The target is histone H1 from Bacillota, possibly a single domain of it: MKIKLSGIGALIKALNSETVNPRIKEAVKKNGADMHQKALELVPVDTGTLKRSITLEIKDGGLTAEVKEHTEYGVYLELGTRYMAAQPYMRPALNFVKDKFRNDLKKAVD

The starting binder is a nanobody of 126 residues: QVQLQESGGGLVMTGGSLRLSCAVSGRTDSLVNVAWFRQAPGKEREFVSGMLWPRGSTYSADSVKDRFTISRDKTKNTVYLQMNSLKPEDTAVYYCAASSVFDPYRRIDPSGYDYWGQGTQVTVSS

Predicted starting complex, target first:
């Protein structure tokens, strides 16, 4: 399972401005790191195995931040099962940064 | 295409200090994780200290956390390793490494890093 922040749309709306490009990349990277840290804080696994399988990757030359969960049981924890209530951590981490990310993108293109 | 170049190694007496530098160049916008490793003769490369680039948060091996400090100069794209209170067991070739992926599970493992420098020799004498 993965969640993403992308600055590509904001850069296109700014007509690929050379001045705006580095500001968007900074916003993507900082908010991506915050999203990753929040997912690690929210994950309910005491052993730390699931925490260690949540990665942060910066893609598209700095315009995309991807937080990915790599375990086979992480999806069941996020969504729940017939026998287990959901304990989400990825979607709440995205929601946690979403407003700040939009504001940072707005400031970058200002 | 990321290029890493270490410098600052040399010979130093026990109890002395050295500052290593890692100049980072090329397509650096996707880098997220930078670390120092070392390799003594006949041993495997071992993790020394690392930094999560976007936040500047650091993590170090227990054996060096009280003596070694990783830092960076944002304006020069340069990472430093300040080594204090050096001991003969710190003698090694020191490597700078970087990745576009930060994996907490592999952050102390060489396989977690895509780009490597050529290394700089540190020799600590009695």
């Amino acid at each position: 399972m993965k969640i993403k922040l992308s600055g590509i749309g904001a850069l296109i709306k700014a007509l690929n401005s050379e001045t705006v490009n580095p500001r968007i990349k900074e916003a993507v990277k900082k908010n991506g790191a915050d999203m990753h840290q929040k997912a690690l804080e929210l994950v309910p696994v005491d052993t730390g195995t699931l925490k260690r399988s949540i990665t942060l990757e910066i893609k598209d030359g700095g315009l995309t931040a991807e937080v990915k969960e790599h375990t086979e049981y992480g999806v069941y924890l996020e969504l729940g099962t017939r026998y287990m209530a959901a304990q989400p951590y990825m979607r709440p981490a995205l929601n946690f940064v979403k407003d700040k990310f939009r504001n940072d993108l707005k400031k970058a293109v200002d | 295409q990321v290029q890493l170049q270490e410098s600052g190694g040399g010979l130093v007496m026990t109890g002395g200090s050295l500052r290593l530098s890692c100049a980072v160049s090329g397509r650096t916008d996707s880098l997220v994780n930078v670390a120092w490793f070392r390799q003594a003769p006949g041993k495997e490369r071992e993790f020394v200290s690392g930094m999560l680039w976007p936040r500047g948060s650091t993590y170090s091996a227990d054996s060096v956390k009280d003596r070694f400090t990783i830092s960076r100069d944002k304006t020069k794209n340069t990472v430093y390793l300040q080594m204090n209170s050096l001991k003969p067991e710190d003698t090694a070739v020191y490597y700078c490494a970087a990745s576009s992926v930060f994996d907490p599970y592999r952050r102390i493992d060489p396989s977690g890093y895509d780009y490597w420098g050529q290394g700089t020799q540190v020799t600590v004498s009695s």

The site spans the target's helical residues between K25 and L40, its helical K51 and R52, and a strand from T55 to K59 with the loops on either side. All three of the nanobody's CDR loops reach it. Residues are numbered sequentially along each chain, not by an antibody scheme. Every structure and outcome here comes from a model, and none has been checked at the bench.

All edits are to the binder. Each variant is compared with the baseline, the best design so far, and its edits are kept only if it becomes the new baseline.

What does R55L's trade of charge for hydrophobicity do, as part of R55->L/I108->Y? In CDR2, R55 rests on target A33 and forms a salt bridge with target D34. I108, in CDR3, has no steady target contact.

Prediction: The variant is a better predicted binder and becomes the baseline. L55 keeps the A33 contact without the salt bridge, and Y108 makes no steady contact either. Leucine may suit the small nonpolar alanine, though either edit could be responsible.

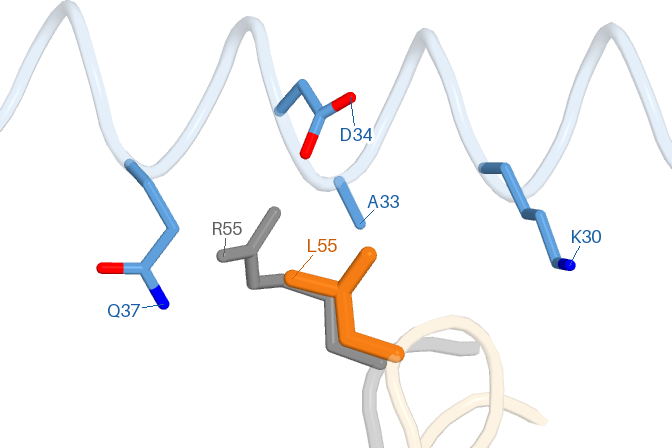
R55->L near target K30, A33, D34 and Q37, with the old side chain gray, the new one orange and target residues blue. Here and below, any dashes link polar atoms that lie close in one sampled model; the text goes by what most predictions agree on, which may be fewer bonds.

How does CDR3 respond to S100->E/F102->E? S100 and F102 form backbone-to-backbone hydrogen bonds with target I58 and L56 respectively, and the F102 ring lies against target H36.

Prediction: Binding is predicted to be far weaker, and the model finds no reliable placement. Two acids near target E57 may repel it, and the ring is gone too.

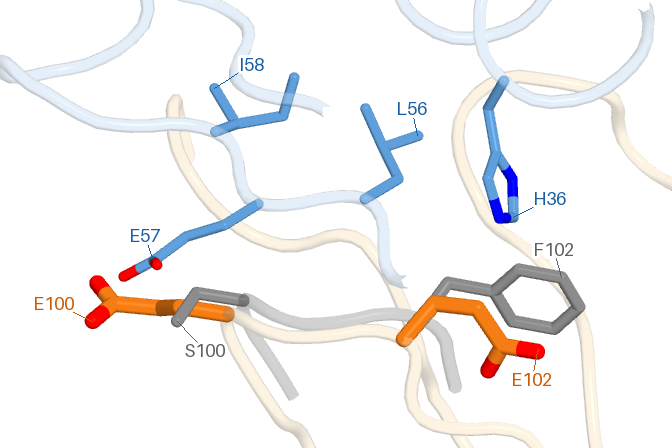
S100->E/F102->E with target H36, L56, E57 and I58.

What about V32->I/D103->V? V32, in CDR1, nestles against target L56 and I58, while D103 touches target T55.

Prediction: This is a much poorer predicted binder. I32 keeps both contacts and adds target K29, and V103 still touches T55. These contacts do not explain the loss.

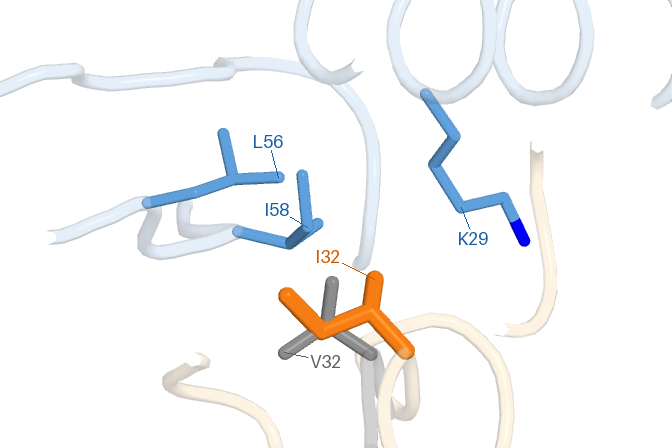
V32->I with target K29, L56 and I58.

What follows from D29->I/L55->F? Binder D29, in CDR1, lies against target K25, forms a salt bridge with it, and has a backbone hydrogen bond to target K29. L55 touches target A33.

Prediction: The variant is predicted to bind far more weakly, with no dependable pose. Isoleucine cannot form the salt bridge, and phenylalanine may be too bulky beside A33.

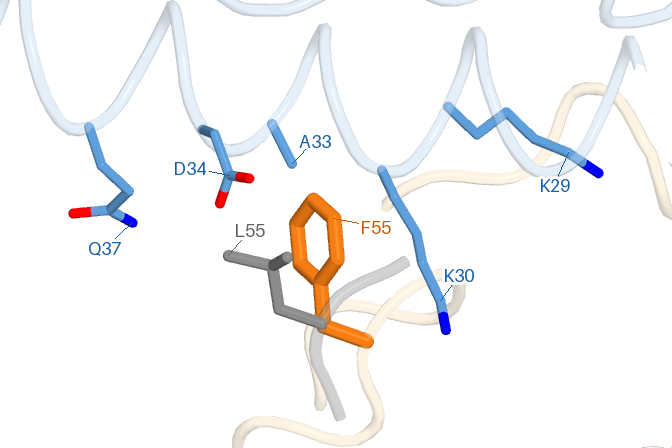
L55->F overlaid on the baseline pose, with target K29, K30, A33, D34 and Q37.

How does V101->M/Y105->D fare? V101 sits against T55 and E57 on the target strand, and Y105 leans on target R52.

Prediction: It is a poorer predicted binder. M101 keeps both neighbours, but D105 only grazes R52. An acid near an arginine does not guarantee a salt bridge, and the lost packing may contribute.

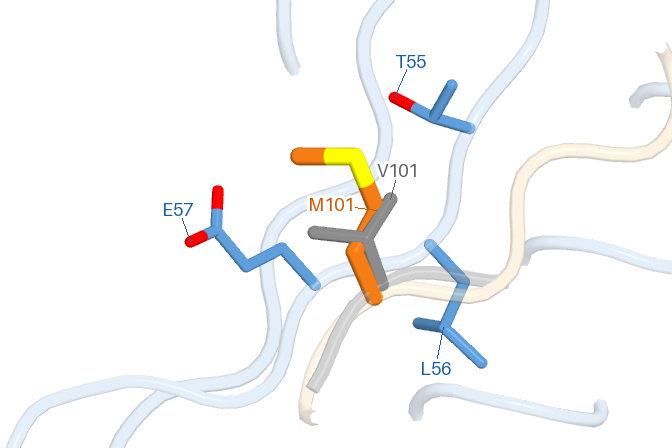
V101->M with target T55, L56 and E57.

And S30->R/V101->I? Binder S30 touches target I58, and V101 lies across target T55 and E57.

Prediction: Predicted binding is much weaker, and no convincing complex emerges. Both side chains grow beside the target strand, so crowding is plausible, and arginine also brings positive charge to a lysine-rich region.

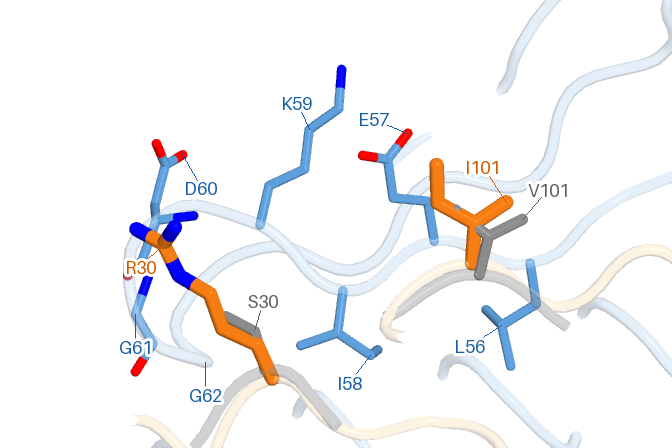
S30->R/V101->I overlaid on the baseline pose, with target L56 through G62.

What happens with F102->Y/D103->G? F102 meets target H36 with its ring and target L56 with its backbone, while D103 contacts target T55.

Prediction: The variant is predicted to bind more tightly, and both edits enter the baseline. Y102 preserves both interactions. G103 only brushes target H36 and I54, binder P104 leaves H36, and binder K74 moves away from the like charge of target K30. Glycine may let the loop settle differently, but its effect cannot be separated from that of the added hydroxyl.

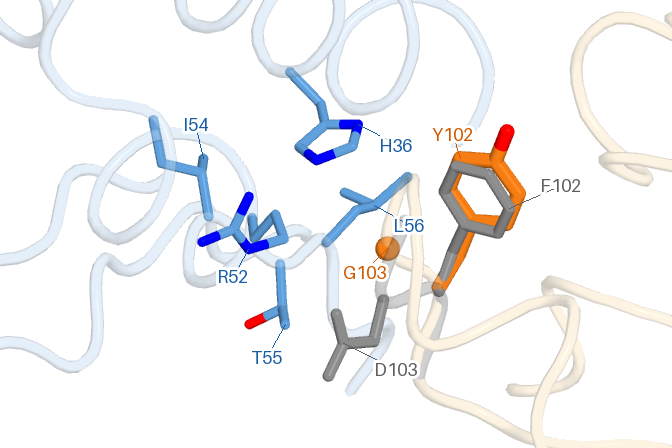
F102->Y/D103->G with target H36, R52, I54, T55 and L56.

Where does L55->Q/Y102->E lead? L55 rests on target A33, and Y102 lies on target H36 while hydrogen bonding to the target's L56 backbone.

Prediction: The result is a far poorer predicted binder that the model cannot place with confidence. Polar side chains probably substitute badly at one or both of these packing contacts.

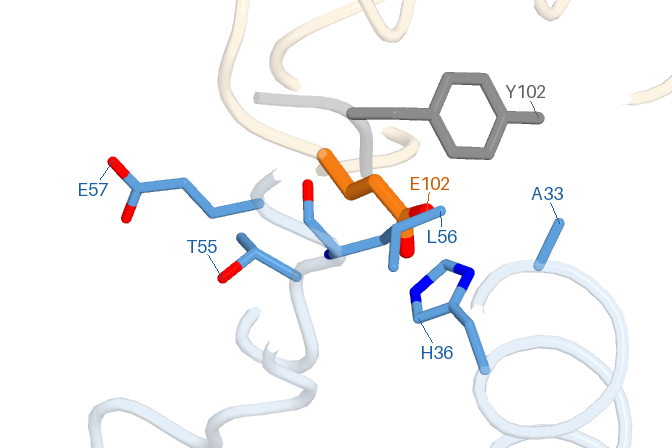
Y102->E overlaid on the baseline pose, with target A33, H36, T55, L56 and E57.

What is the effect of S100->K/G103->D? S100 pairs its backbone with target I58, and G103 lightly touches target H36 and I54.

Prediction: Binding is predicted to weaken. K100 loses the backbone hydrogen bond and only skims target L56, E57 and I58. D103 regains target T55, and binder P104 returns to target H36. Binder D29 adds a salt bridge to target K29, and binder S30 a hydrogen bond to the I58 backbone. These gains apparently do not make up for the disturbed strand pairing or the loss of glycine.

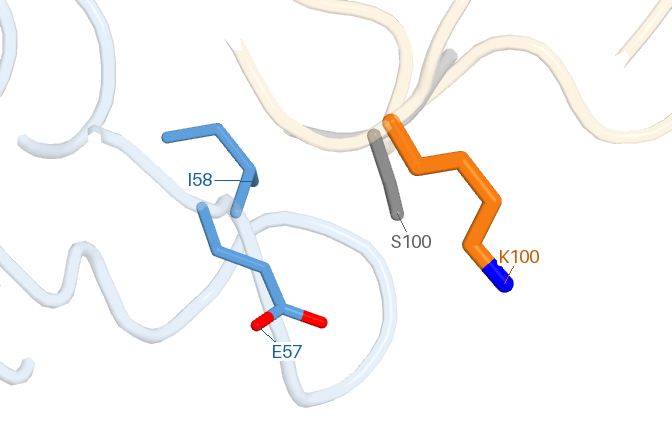
S100->K with target E57 and I58.

How about S100->M/Y102->S? These residues make the backbone hydrogen bonds to target I58 and L56, and Y102 also covers target H36.

Prediction: The variant is predicted to bind more weakly. Both hydrogen bonds survive, but S102 does not reach H36. Binder D29 stops packing against target K25, while L55 picks up target K30. Backbone pairing alone seems insufficient, which suggests that the ring matters.

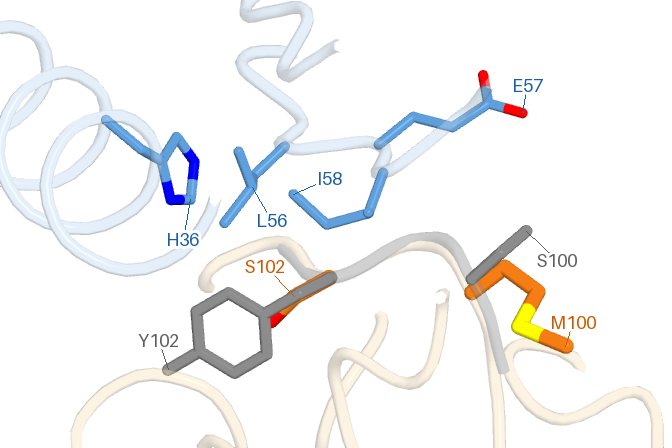
S100->M/Y102->S with target H36, L56, E57 and I58.

What does S100->E/Y102->E do on this baseline? S100 is bonded to the target's I58 backbone, and Y102 engages target L56 and H36.

Prediction: Predicted binding is far weaker. E102 holds the L56 bond but loses H36, and E100 loses the I58 bond, barely reaching the strand. Binder D29 gains a salt bridge to target K29 and binder S30 a bond to the I58 backbone, while binder K74 approaches target K30. As with the earlier glutamate pair, the missing ring and the charge near target E57 are likely causes.

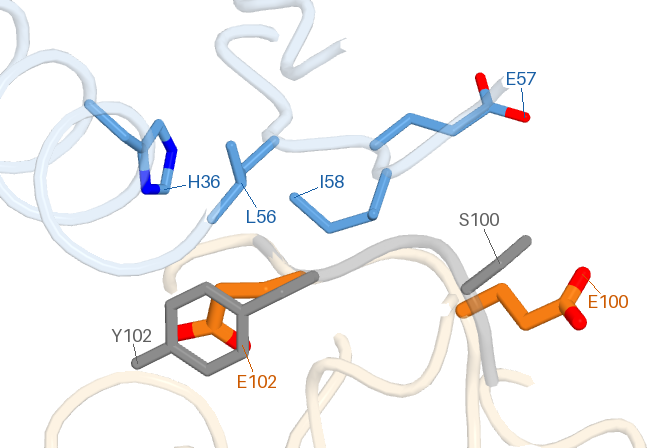
S100->E/Y102->E with target H36, L56, E57 and I58.

What comes of P54->I/R106->Q? Binder P54, in CDR2, fits against the target helix at K29, K30 and A33. R106 only grazes target T55.

Prediction: This makes a much poorer predicted binder. The new isoleucine keeps target K29 and K30 but trades A33 for I58, and Q106 settles against T55. Proline's rigid ring may be what holds CDR2 in position on the helix, though the arginine is lost as well.

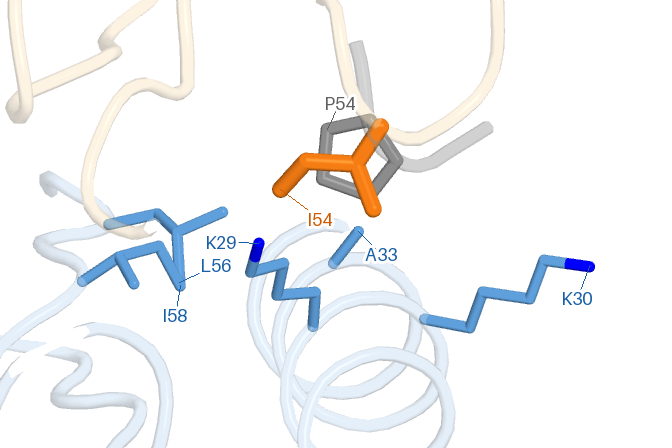
P54->I with target K29, K30, A33, L56 and I58.

How does the loop take P104->V/Y105->S? In this baseline P104 contacts target L40, and Y105 lies against target R52.

Prediction: Tighter binding is predicted, and the variant becomes the baseline. V104 makes only glancing contact with target L40, K51 and R52, while S105 still rests on R52. The contacts offer no clear explanation, though the loop may sit more easily without the proline or the bulky ring.

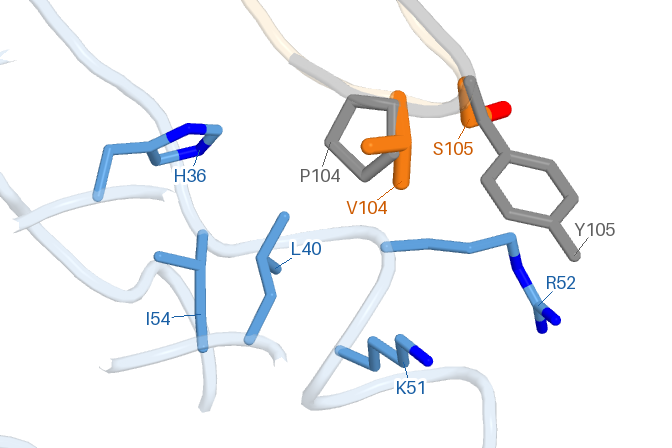
P104->V/Y105->S with target H36, L40, K51, R52 and I54.

What about D29->Q/S30->Y? Binder D29 has its salt bridge to target K25 and its backbone bond to target K29. Binder S30 touches target I58 and hydrogen bonds to the target's G62 backbone.

Prediction: The variant is predicted to bind much more weakly. Q29 loses both polar interactions and merely brushes the site. Y30 shifts to target G61, lying against it and bonding to its backbone. Losing the charge pair and the close serine fit probably outweighs that new contact.

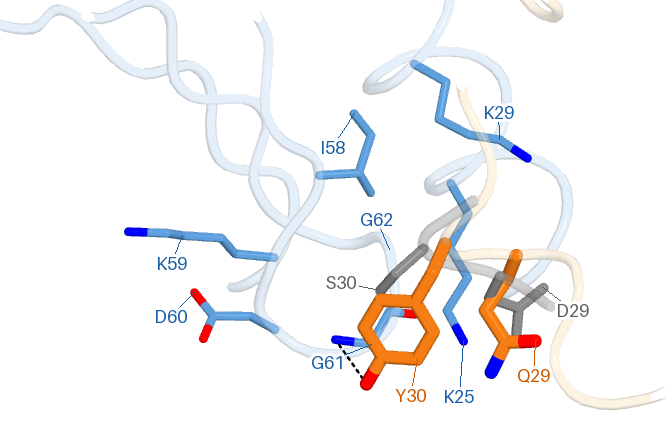
D29->Q/S30->Y with target K25, K29 and I58 through G62.

What follows from Y102->N/S105->T? Y102 contacts target H36 and the target's L56 backbone, and S105 touches target R52.

Prediction: It is a far poorer predicted binder, with an uncertain pose. Removing the ring again seems the likelier cause, although threonine's extra methyl group is not tested alone.

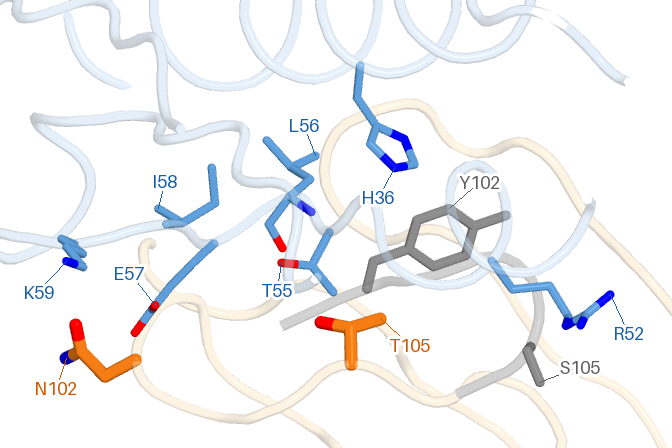
Y102->N/S105->T overlaid on the baseline pose, with target H36, R52 and T55 through K59.

How does L55->K/S105->R fare? L55 sits on target A33, close to target D34, and S105 sits on target R52.

Prediction: Much weaker binding is predicted. K55 keeps A33 and restores a salt bridge to D34, but binder P54 loses its hold on A33. R105 lies against R52, where like charges may repel. The salt bridge is evidently not enough to carry this variant.

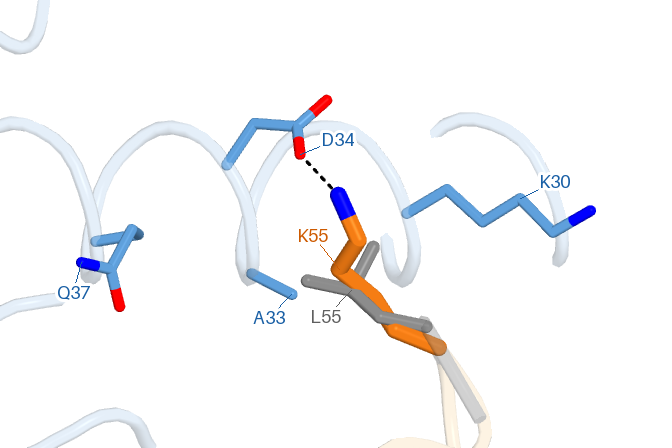
L55->K with target K30, A33, D34 and Q37.

What happens with S100->A/V101->L? S100 bonds to the target's I58 backbone, and V101 touches target T55 and E57.

Prediction: The variant is predicted to bind far more weakly, and its placement is unreliable. Both edits look mild, but serine's hydroxyl may support the loop, and valine favors an extended strand more than leucine does.

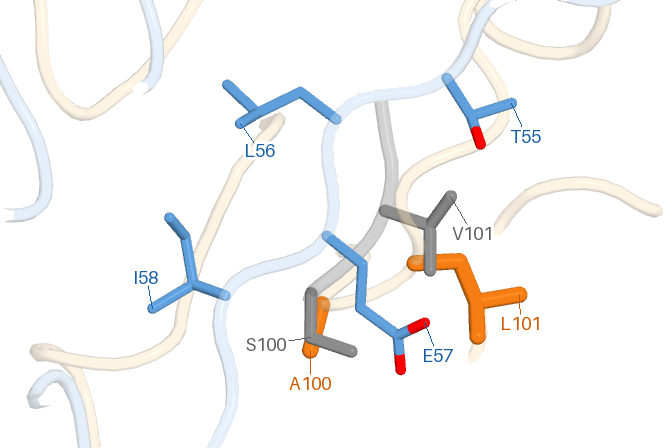
S100->A/V101->L overlaid on the baseline pose, with target T55, L56, E57 and I58.

And D29->S/S30->K? Binder D29 engages target K25 and K29, while binder S30 meets target I58 and the G62 backbone.

Prediction: This is a much poorer predicted binder, for which the model settles on no trustworthy pose. Removing an acid and adding a base beside the target's lysines probably turns attraction into repulsion.

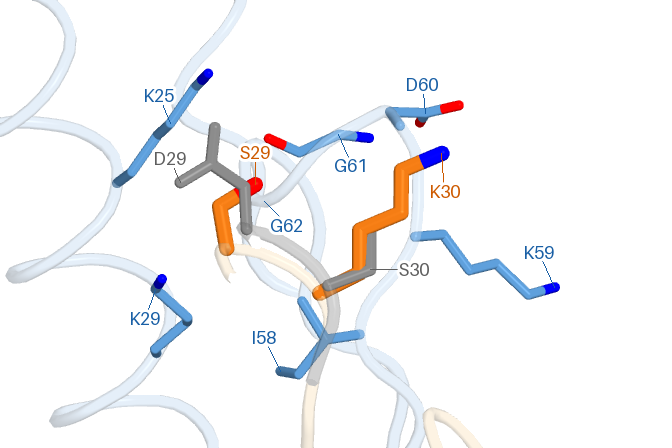
D29->S/S30->K overlaid on the baseline pose, with target K25, K29 and I58 through G62.

The best design overall carries R55->L/F102->Y/D103->G/P104->V/Y105->S/I108->Y. It is a far better predicted binder than the start, with a confidently modelled interface: QVQLQESGGGLVMTGGSLRLSCAVSGRTDSLVNVAWFRQAPGKEREFVSGMLWPLGSTYSADSVKDRFTISRDKTKNTVYLQMNSLKPEDTAVYYCAASSVYGVSRRYDPSGYDYWGQGTQVTVSS

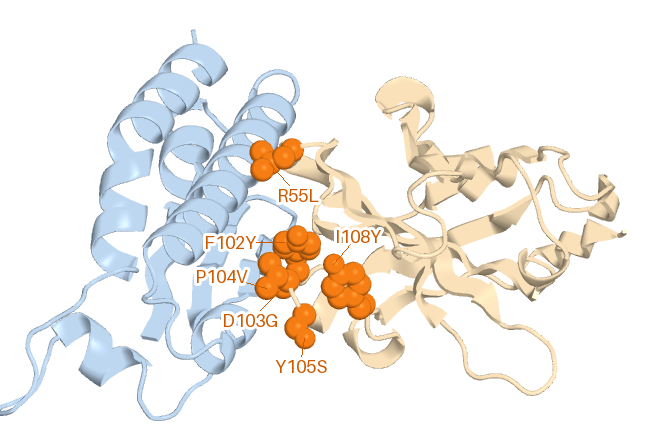
The whole final complex, with the target pale blue, the binder pale orange and the side chains that differ from the start as orange spheres.

So what does this target want? Because the edits come in pairs, preferences at single positions remain inferences. The predictions favor a CDR3 that pairs with the target strand, with binder S100 and Y102 bonding to the I58 and L56 backbones. They favor serine at 100, a compact valine at 101 over target T55 and E57, and an aromatic ring at 102 against target H36. Further along, they favor glycine at 103, valine at 104 and a small serine at 105 beside target R52.

In CDR1, the predictions favor an acid at binder position 29 for target K25, a small hydrogen-bonding side chain at 30 near target G62, and valine at 32 against target L56 and I58. In CDR2, they favor proline at 54 and a medium-sized nonpolar residue at 55, both on target A33.

They disfavor charge at binder positions 100 and 102, loss of the ring at 102, bulky or basic residues at 30, and longer side chains at 101. An added salt bridge is no guarantee of tighter predicted binding, and the designs that do best keep the strand pairing and the packing around it intact.